Target, an ABM domain-containing protein from Hyphomicrobiales (possibly one domain of it): MITLTATIRCKPGAEDVVRAALVEVGDFAAKNEPRTLSFFVTAGDTPGVFVTHERFADRAAMEAHNAGAGSKGFFAATEGLLAGVDVVTGSEIFPPT

Starting binder, a nanobody: QVQLVESGGGLVQAGGSLRLSCTASGYSISVKIMAWYRQAPGKERELVAAISKKGDTSYADSVKGRFTISRDNTKNTVSLQMDSLKPEDTAVYYCNALILDRSADDLGVFWGQGTQVTVSS

Co-folded model of the target and the binder:
Amino acid sequence: MITLTATIRCKPGAEDVVRAALVEVGDFAAKNEPRTLSFFVTAGDTPGVFVTHERFADRAAMEAHNAGAGSKGFFAATEGLLAGVDVVTGSEIFPPT
Amino acid sequence: QVQLVESGGGLVQAGGSLRLSCTASGYSISVKIMAWYRQAPGKERELVAAISKKGDTSYADSVKGRFTISRDNTKNTVSLQMDSLKPEDTAVYYCNALILDRSADDLGVFWGQGTQVTVSS
């Protein structure tokens, strides 16, 4: 299992549009990416911060998602709306594998 | 097959107004996010305004209070009302949309051809 966590920071006033775009990419992944095992997004306690929580069958599945239509569509649709994106990838250590 | 058709550009004096319009058309599409970008000569393309299907909006700081984005979901039309125009608003304005093509199960961004807005002092 490979995990990806992205912290997405919006420019001021872009929060609701970025939220809408994140919902659309999540819905697309759920319907079209069977090797994306989990995809959910939380609104952070700080306004304009969103955190994605993504689980993939393997590294190839993660790379396919990142290169896929949903991910490309998100970044193209939010061009100029984001202040920053930080990504951390890793392997699950709990629960035990 | 997906097309964005823009209208409403032109020449206007500073302090004047223009209304841009853009219609997304295509077979079996769902239009998710619509936006306006602009590009002045020698500058990078920049976001002007965006609107979600639910009507949530975002504006560039330089246009807040002067520009209003709106959409008609039944016609897949986005409009940009531009008031109190300044010479620095002179640019080619591009319509942009995030569209789900249901027939292909494909989510992508589409661009219009652009419309010139010129604001004379």

The site lay on target helices carrying V17, A20, E24, F28, G73 and A77, and on loops at G13 and E79 to L81. All three nanobody CDRs reached it, as did framework residues Y37, R45 and L47. Numbering is sequential along each chain, and every substitution was in the binder. Structures and binding changes alike were computed, not measured, and came from a model's assessment of each variant's interface.

S58R replaced a CDR2 serine that hydrogen-bonded to the backbone of target G13 and rested against A14. It was predicted to impair binding severely. The variant could not be placed reliably, perhaps because arginine was too long for a spot so near the target backbone.

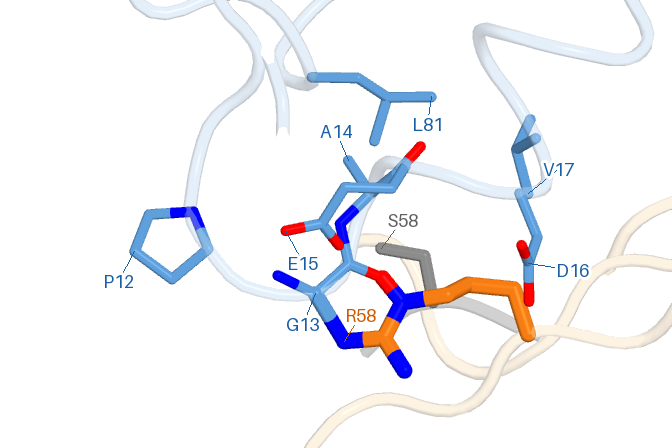
S58R near target G13, A14, V17 and L81, with the old side chain in gray, the new one in orange and target residues in blue. Dashes in these pictures mark polar contacts in a single prediction; only those that persist from model to model count as bonds in the text.

S58L exchanged the same serine, with its G13 hydrogen bond and A14 contact, for a branched hydrocarbon. This was predicted to impair binding. Leucine touched target G13, A14, V17 and L81, but the wider contact apparently did not make up for its bulk.

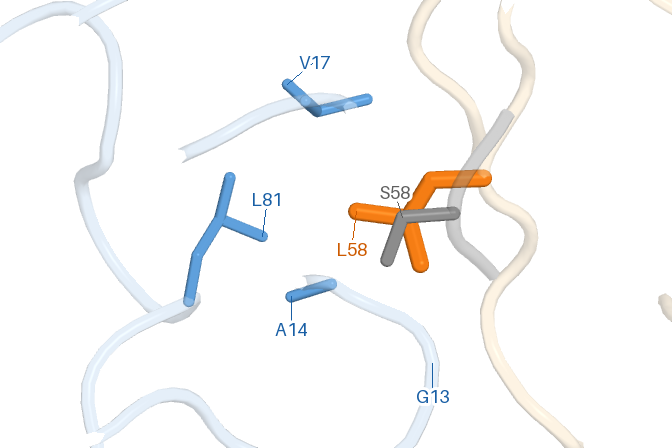
S58L with target G13, A14, V17 and L81.

A50P and L107R came together, altering a CDR2 alanine against target V17 and a CDR3 leucine against target F28. The pair was predicted to impair binding greatly, and left the complex uncertain. Proline may have distorted its strand, or arginine may have suited the aromatic neighbor less well than leucine.

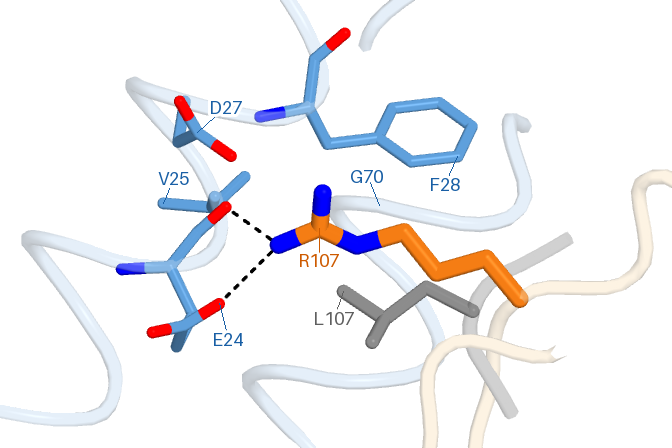
L107R with target E24, V25, D27, F28 and G70.

S58A removed the hydroxyl from the serine beside target G13 and A14. It was predicted to improve binding and became the running best. Alanine kept the A14 contact without the hydrogen bond. Elsewhere, binder L100 gained target E24 and binder R102 gained N32, while binder I33 lost A20 and binder A50 lost V17. Taken with arginine and leucine, this suggested that small size mattered more here than hydrogen bonding.

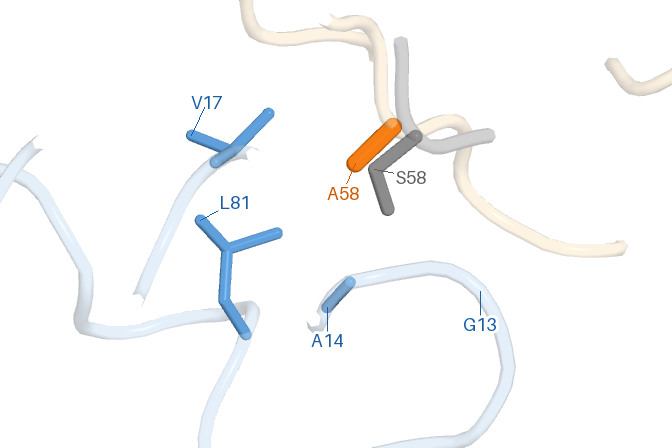
S58A with target G13, A14, V17 and L81.

On the S58A background, T57P changed a CDR2 threonine that only grazed target G13 and V17. The model predicted that it would impair binding sharply, and found no dependable arrangement. Such faint contacts did not explain the loss, but proline lacks an amide hydrogen and may have disturbed the binder's backbone.

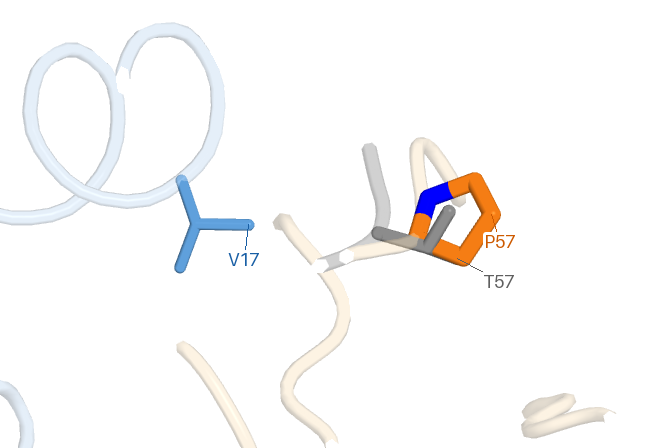
T57P near target V17, with the variant laid onto the earlier design's pose.

L98F and D105N were both in CDR3, where the leucine lay against target G73 and A77 and the aspartate had no lasting partner. Together they were predicted to improve binding, and both were carried forward. F98 kept those contacts and added target V25 and F74. N105 remained unengaged, and binder R102 lost target N32. The ring plausibly filled the nonpolar space between the helices better, though neither substitution was tested alone.

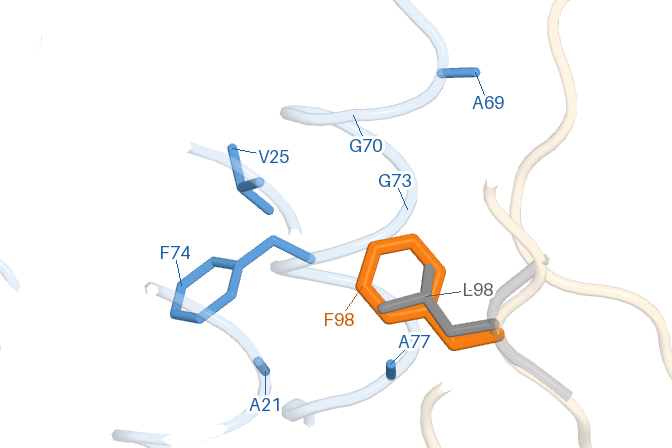
L98F with target A21, V25, G73, F74 and A77.

F98K and G108R put positive charges in place of the ring against target V25, G73, F74 and A77 and a glycine that skimmed target A69 and G73. This variant was predicted to impair binding heavily and had no trustworthy placement. Burying a charge on that nonpolar surface was a likely cost, and arginine may also have lacked room.

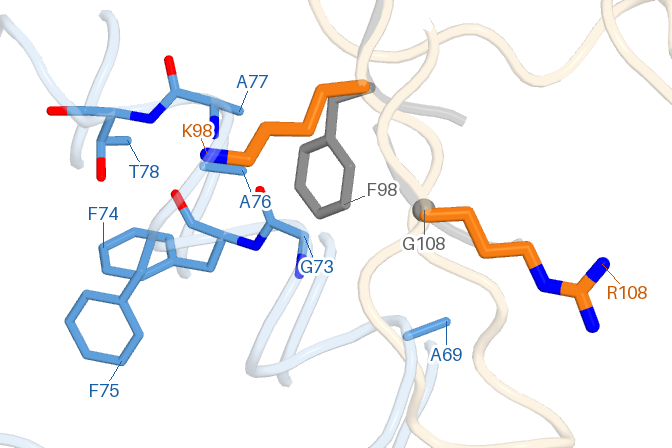
F98K and G108R near target A69, G73, F74 and A77, with the variant laid onto the earlier design's pose.

K32T shortened the CDR1 lysine that lay along target E24 and formed a salt bridge with it. It was predicted to impair binding substantially. Threonine held no stable contact. Binder K53 met E24 and binder L100 met V25, but binder I33, L47 and F98 lost target V17, G80 and V25, respectively. The lysine had probably helped to position the wider interface.

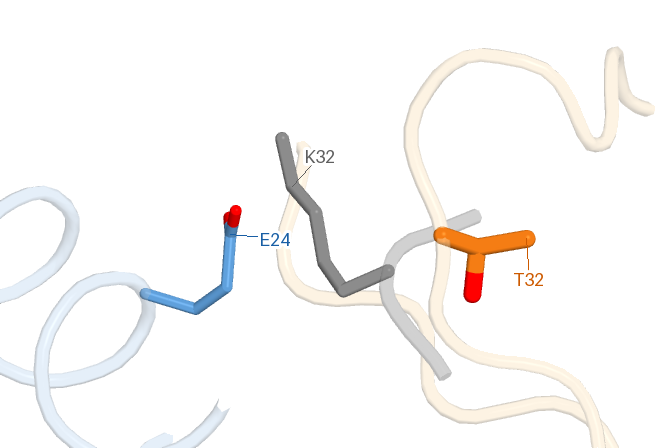
K32T with target E24.

N96W and L107N changed two CDR3 residues then only lightly engaged, the asparagine with target A77 and the leucine with target A69 and G70. The combination was predicted to impair binding markedly. W96 pressed against A77, N107 just reached A69, and the nanobody sat differently. Binder I33 traded target V17 for A20, and binder L47 lost G80 and L81. Tryptophan may have levered the framework away, although its effect could not be separated from that of L107N.

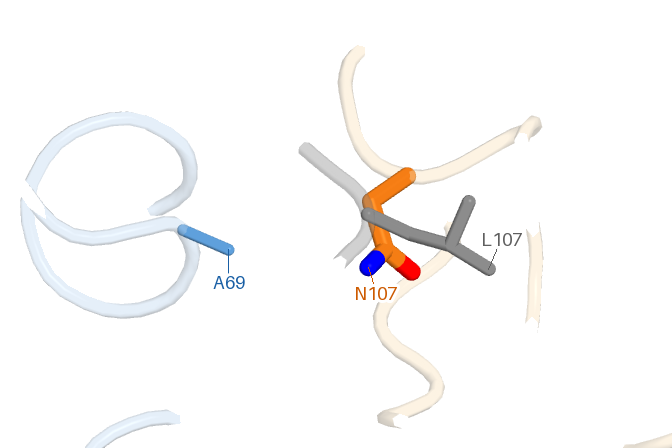
L107N with target A69.

K32R kept the positive charge of the lysine paired with target E24. It was predicted to impair binding severely, with no credible complex to inspect. Since threonine also fared poorly, the position seemed to need lysine's particular reach and shape as well as its charge.

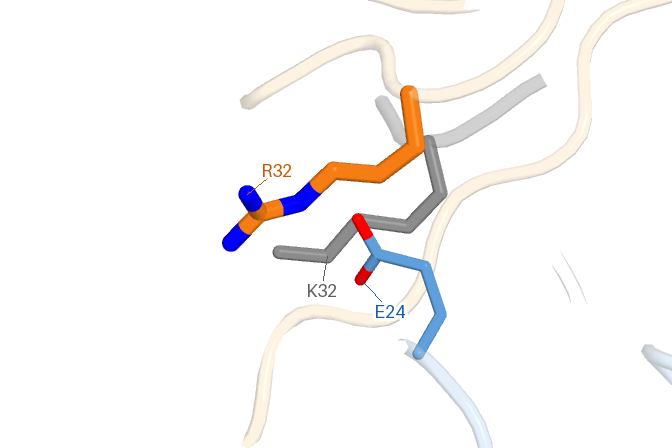
K32R with target E24.

I33G and D56S removed a CDR1 isoleucine against target V17 and A21 and a CDR2 aspartate against the similarly charged target D16. They were predicted to impair binding greatly, and the docking became uncertain. Losing the isoleucine's nonpolar bulk may have outweighed any relief of repulsion, but the two effects were not separated.

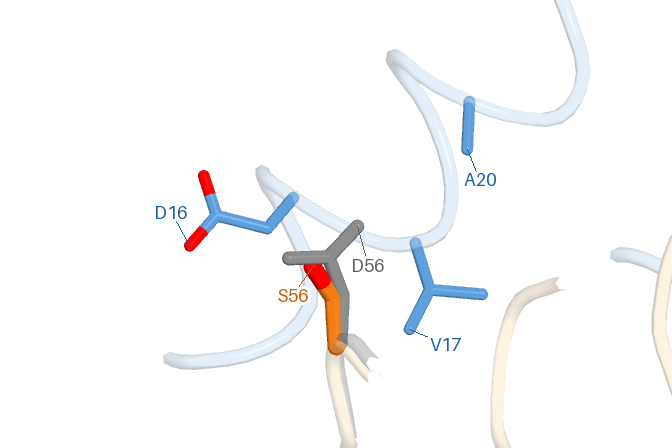
D56S near target D16, V17 and A20, with the variant laid onto the earlier design's pose.

F98K was then made alone, replacing the ring that touched target V25, G73, F74 and A77. It was predicted to impair binding sharply, again without a reliable placement. Lysine therefore did not need G108R to cause a large predicted loss, consistent with this patch disfavoring a charge.

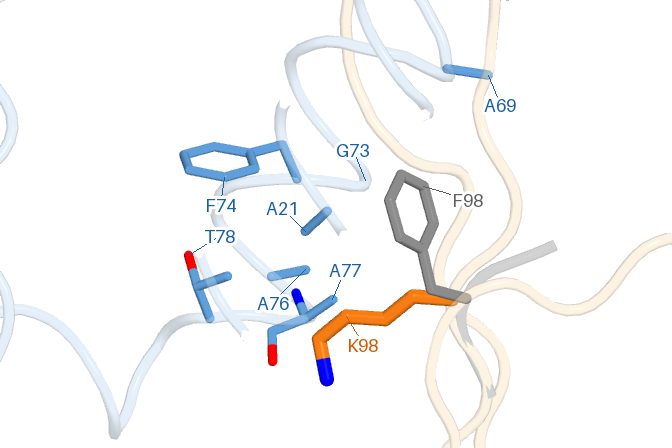
F98K near target A21, G73, F74 and A77, with the variant laid onto the earlier design's pose.

F98V and L107M shrank that same ring and changed the leucine at the edge of target A69 and G70. The result was predicted to impair binding heavily, and the interface could not be defined with confidence. Valine may have been too short to fill the space, though methionine could have contributed.

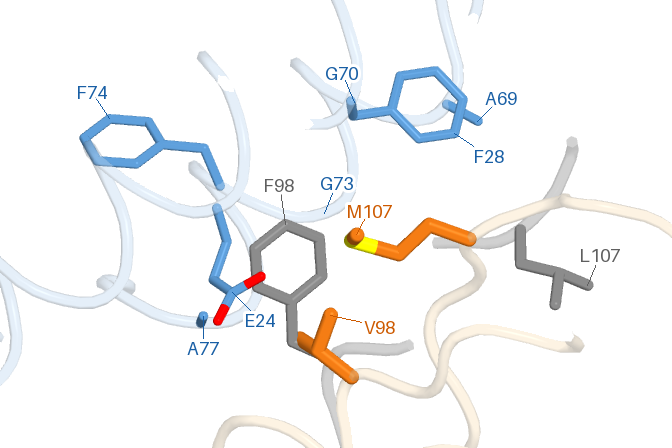
F98V and L107M with target E24, F28, G73, F74 and A77.

S52D and L100M altered a CDR2 serine that brushed target A20 and a CDR3 leucine against target F28, A69 and G70. Binding was predicted to stay essentially unchanged, and neither substitution was kept. D52 made firmer contact with A20, M100 retained only F28, and binder L107 gained target E24. These gains and losses may have offset one another.

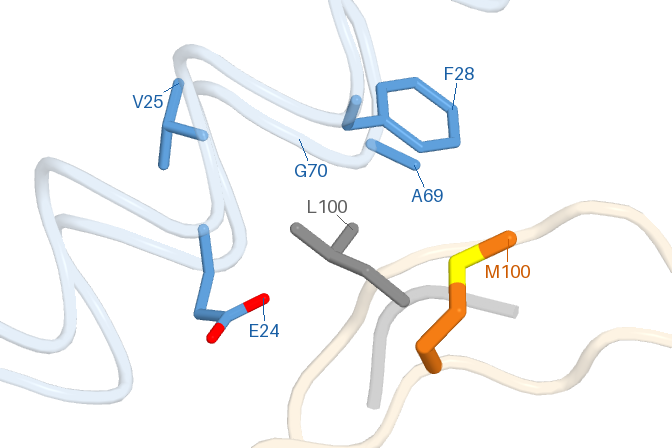
L100M with target E24, V25, F28, A69 and G70.

D56W put a large aromatic in place of the aspartate beside target D16. It was predicted to impair binding. Tryptophan touched target D16 and R19, while binder F98 lost target F74. The repulsion was gone, but a bulky ring probably suited this charged edge poorly.

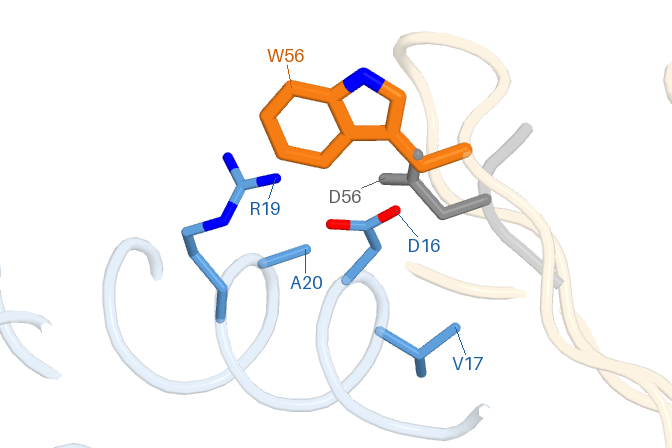
D56W with target D16, V17, R19 and A20.

S52T added a methyl group to the serine that brushed target A20. It was predicted to improve binding and became the running best. Threonine settled against target V17 and A20, while binder I33 regained A20, binder A50 regained V17 and binder L107 gained E24. Binder F98 lost target V25 and F74, and binder V109 lost G73. The methyl probably completed a small nonpolar cluster around V17 and A20.

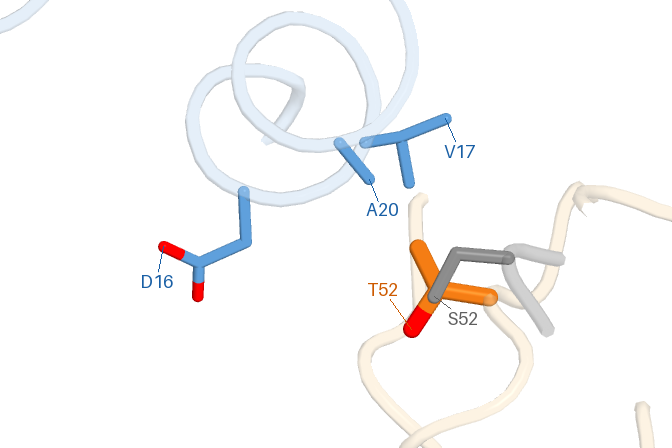
S52T with target D16, V17 and A20.

The overall best carried S52T, S58A, L98F and D105N. It was predicted to improve binding greatly over the start, with a confidently modelled interface.

Final sequence: QVQLVESGGGLVQAGGSLRLSCTASGYSISVKIMAWYRQAPGKERELVAAITKKGDTAYADSVKGRFTISRDNTKNTVSLQMDSLKPEDTAVYYCNAFILDRSANDLGVFWGQGTQVTVSS

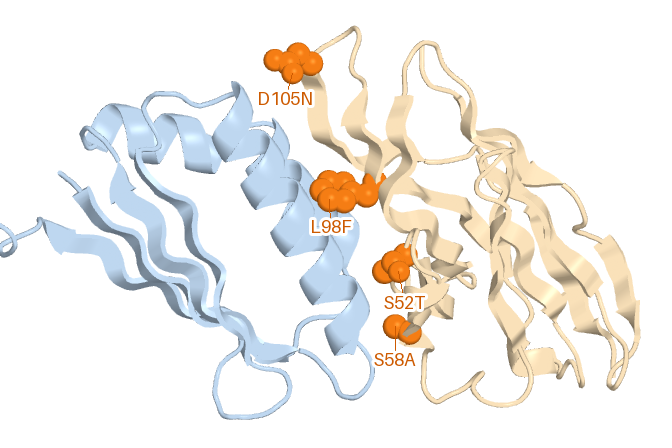
The final complex, with the target in pale blue, the binder in pale orange and side chains that differ from the start as orange spheres.

For this target, the predictions favored a closely fitted nonpolar center with polar anchors around it. Binder I33, A50 and T52 covered target V17, with I33 and T52 also on A20, and a small side chain at binder 58 suited target A14. A large nonpolar residue at binder 98, phenylalanine in the best design, lay against target A21, G73 and A77. Binder L100 and L107 covered target F28, V109 met A76 and A77, and L47 met L81. The clearest anchor was lysine at binder 32, paired with target E24. Binder Y37 and R45 held target E79, though neither was varied, and binder N105 hydrogen-bonded to target N32 in the final model.

The predictions disfavored bulk at binder 58, tryptophan at 56, proline at 57, lysine at 98, and either threonine or arginine at 32. A50P, I33G, N96W, F98V, G108R and replacements of L107 were suspect too, but appeared only in pairs. Small adjustments of fit generally fared better than large or charged additions.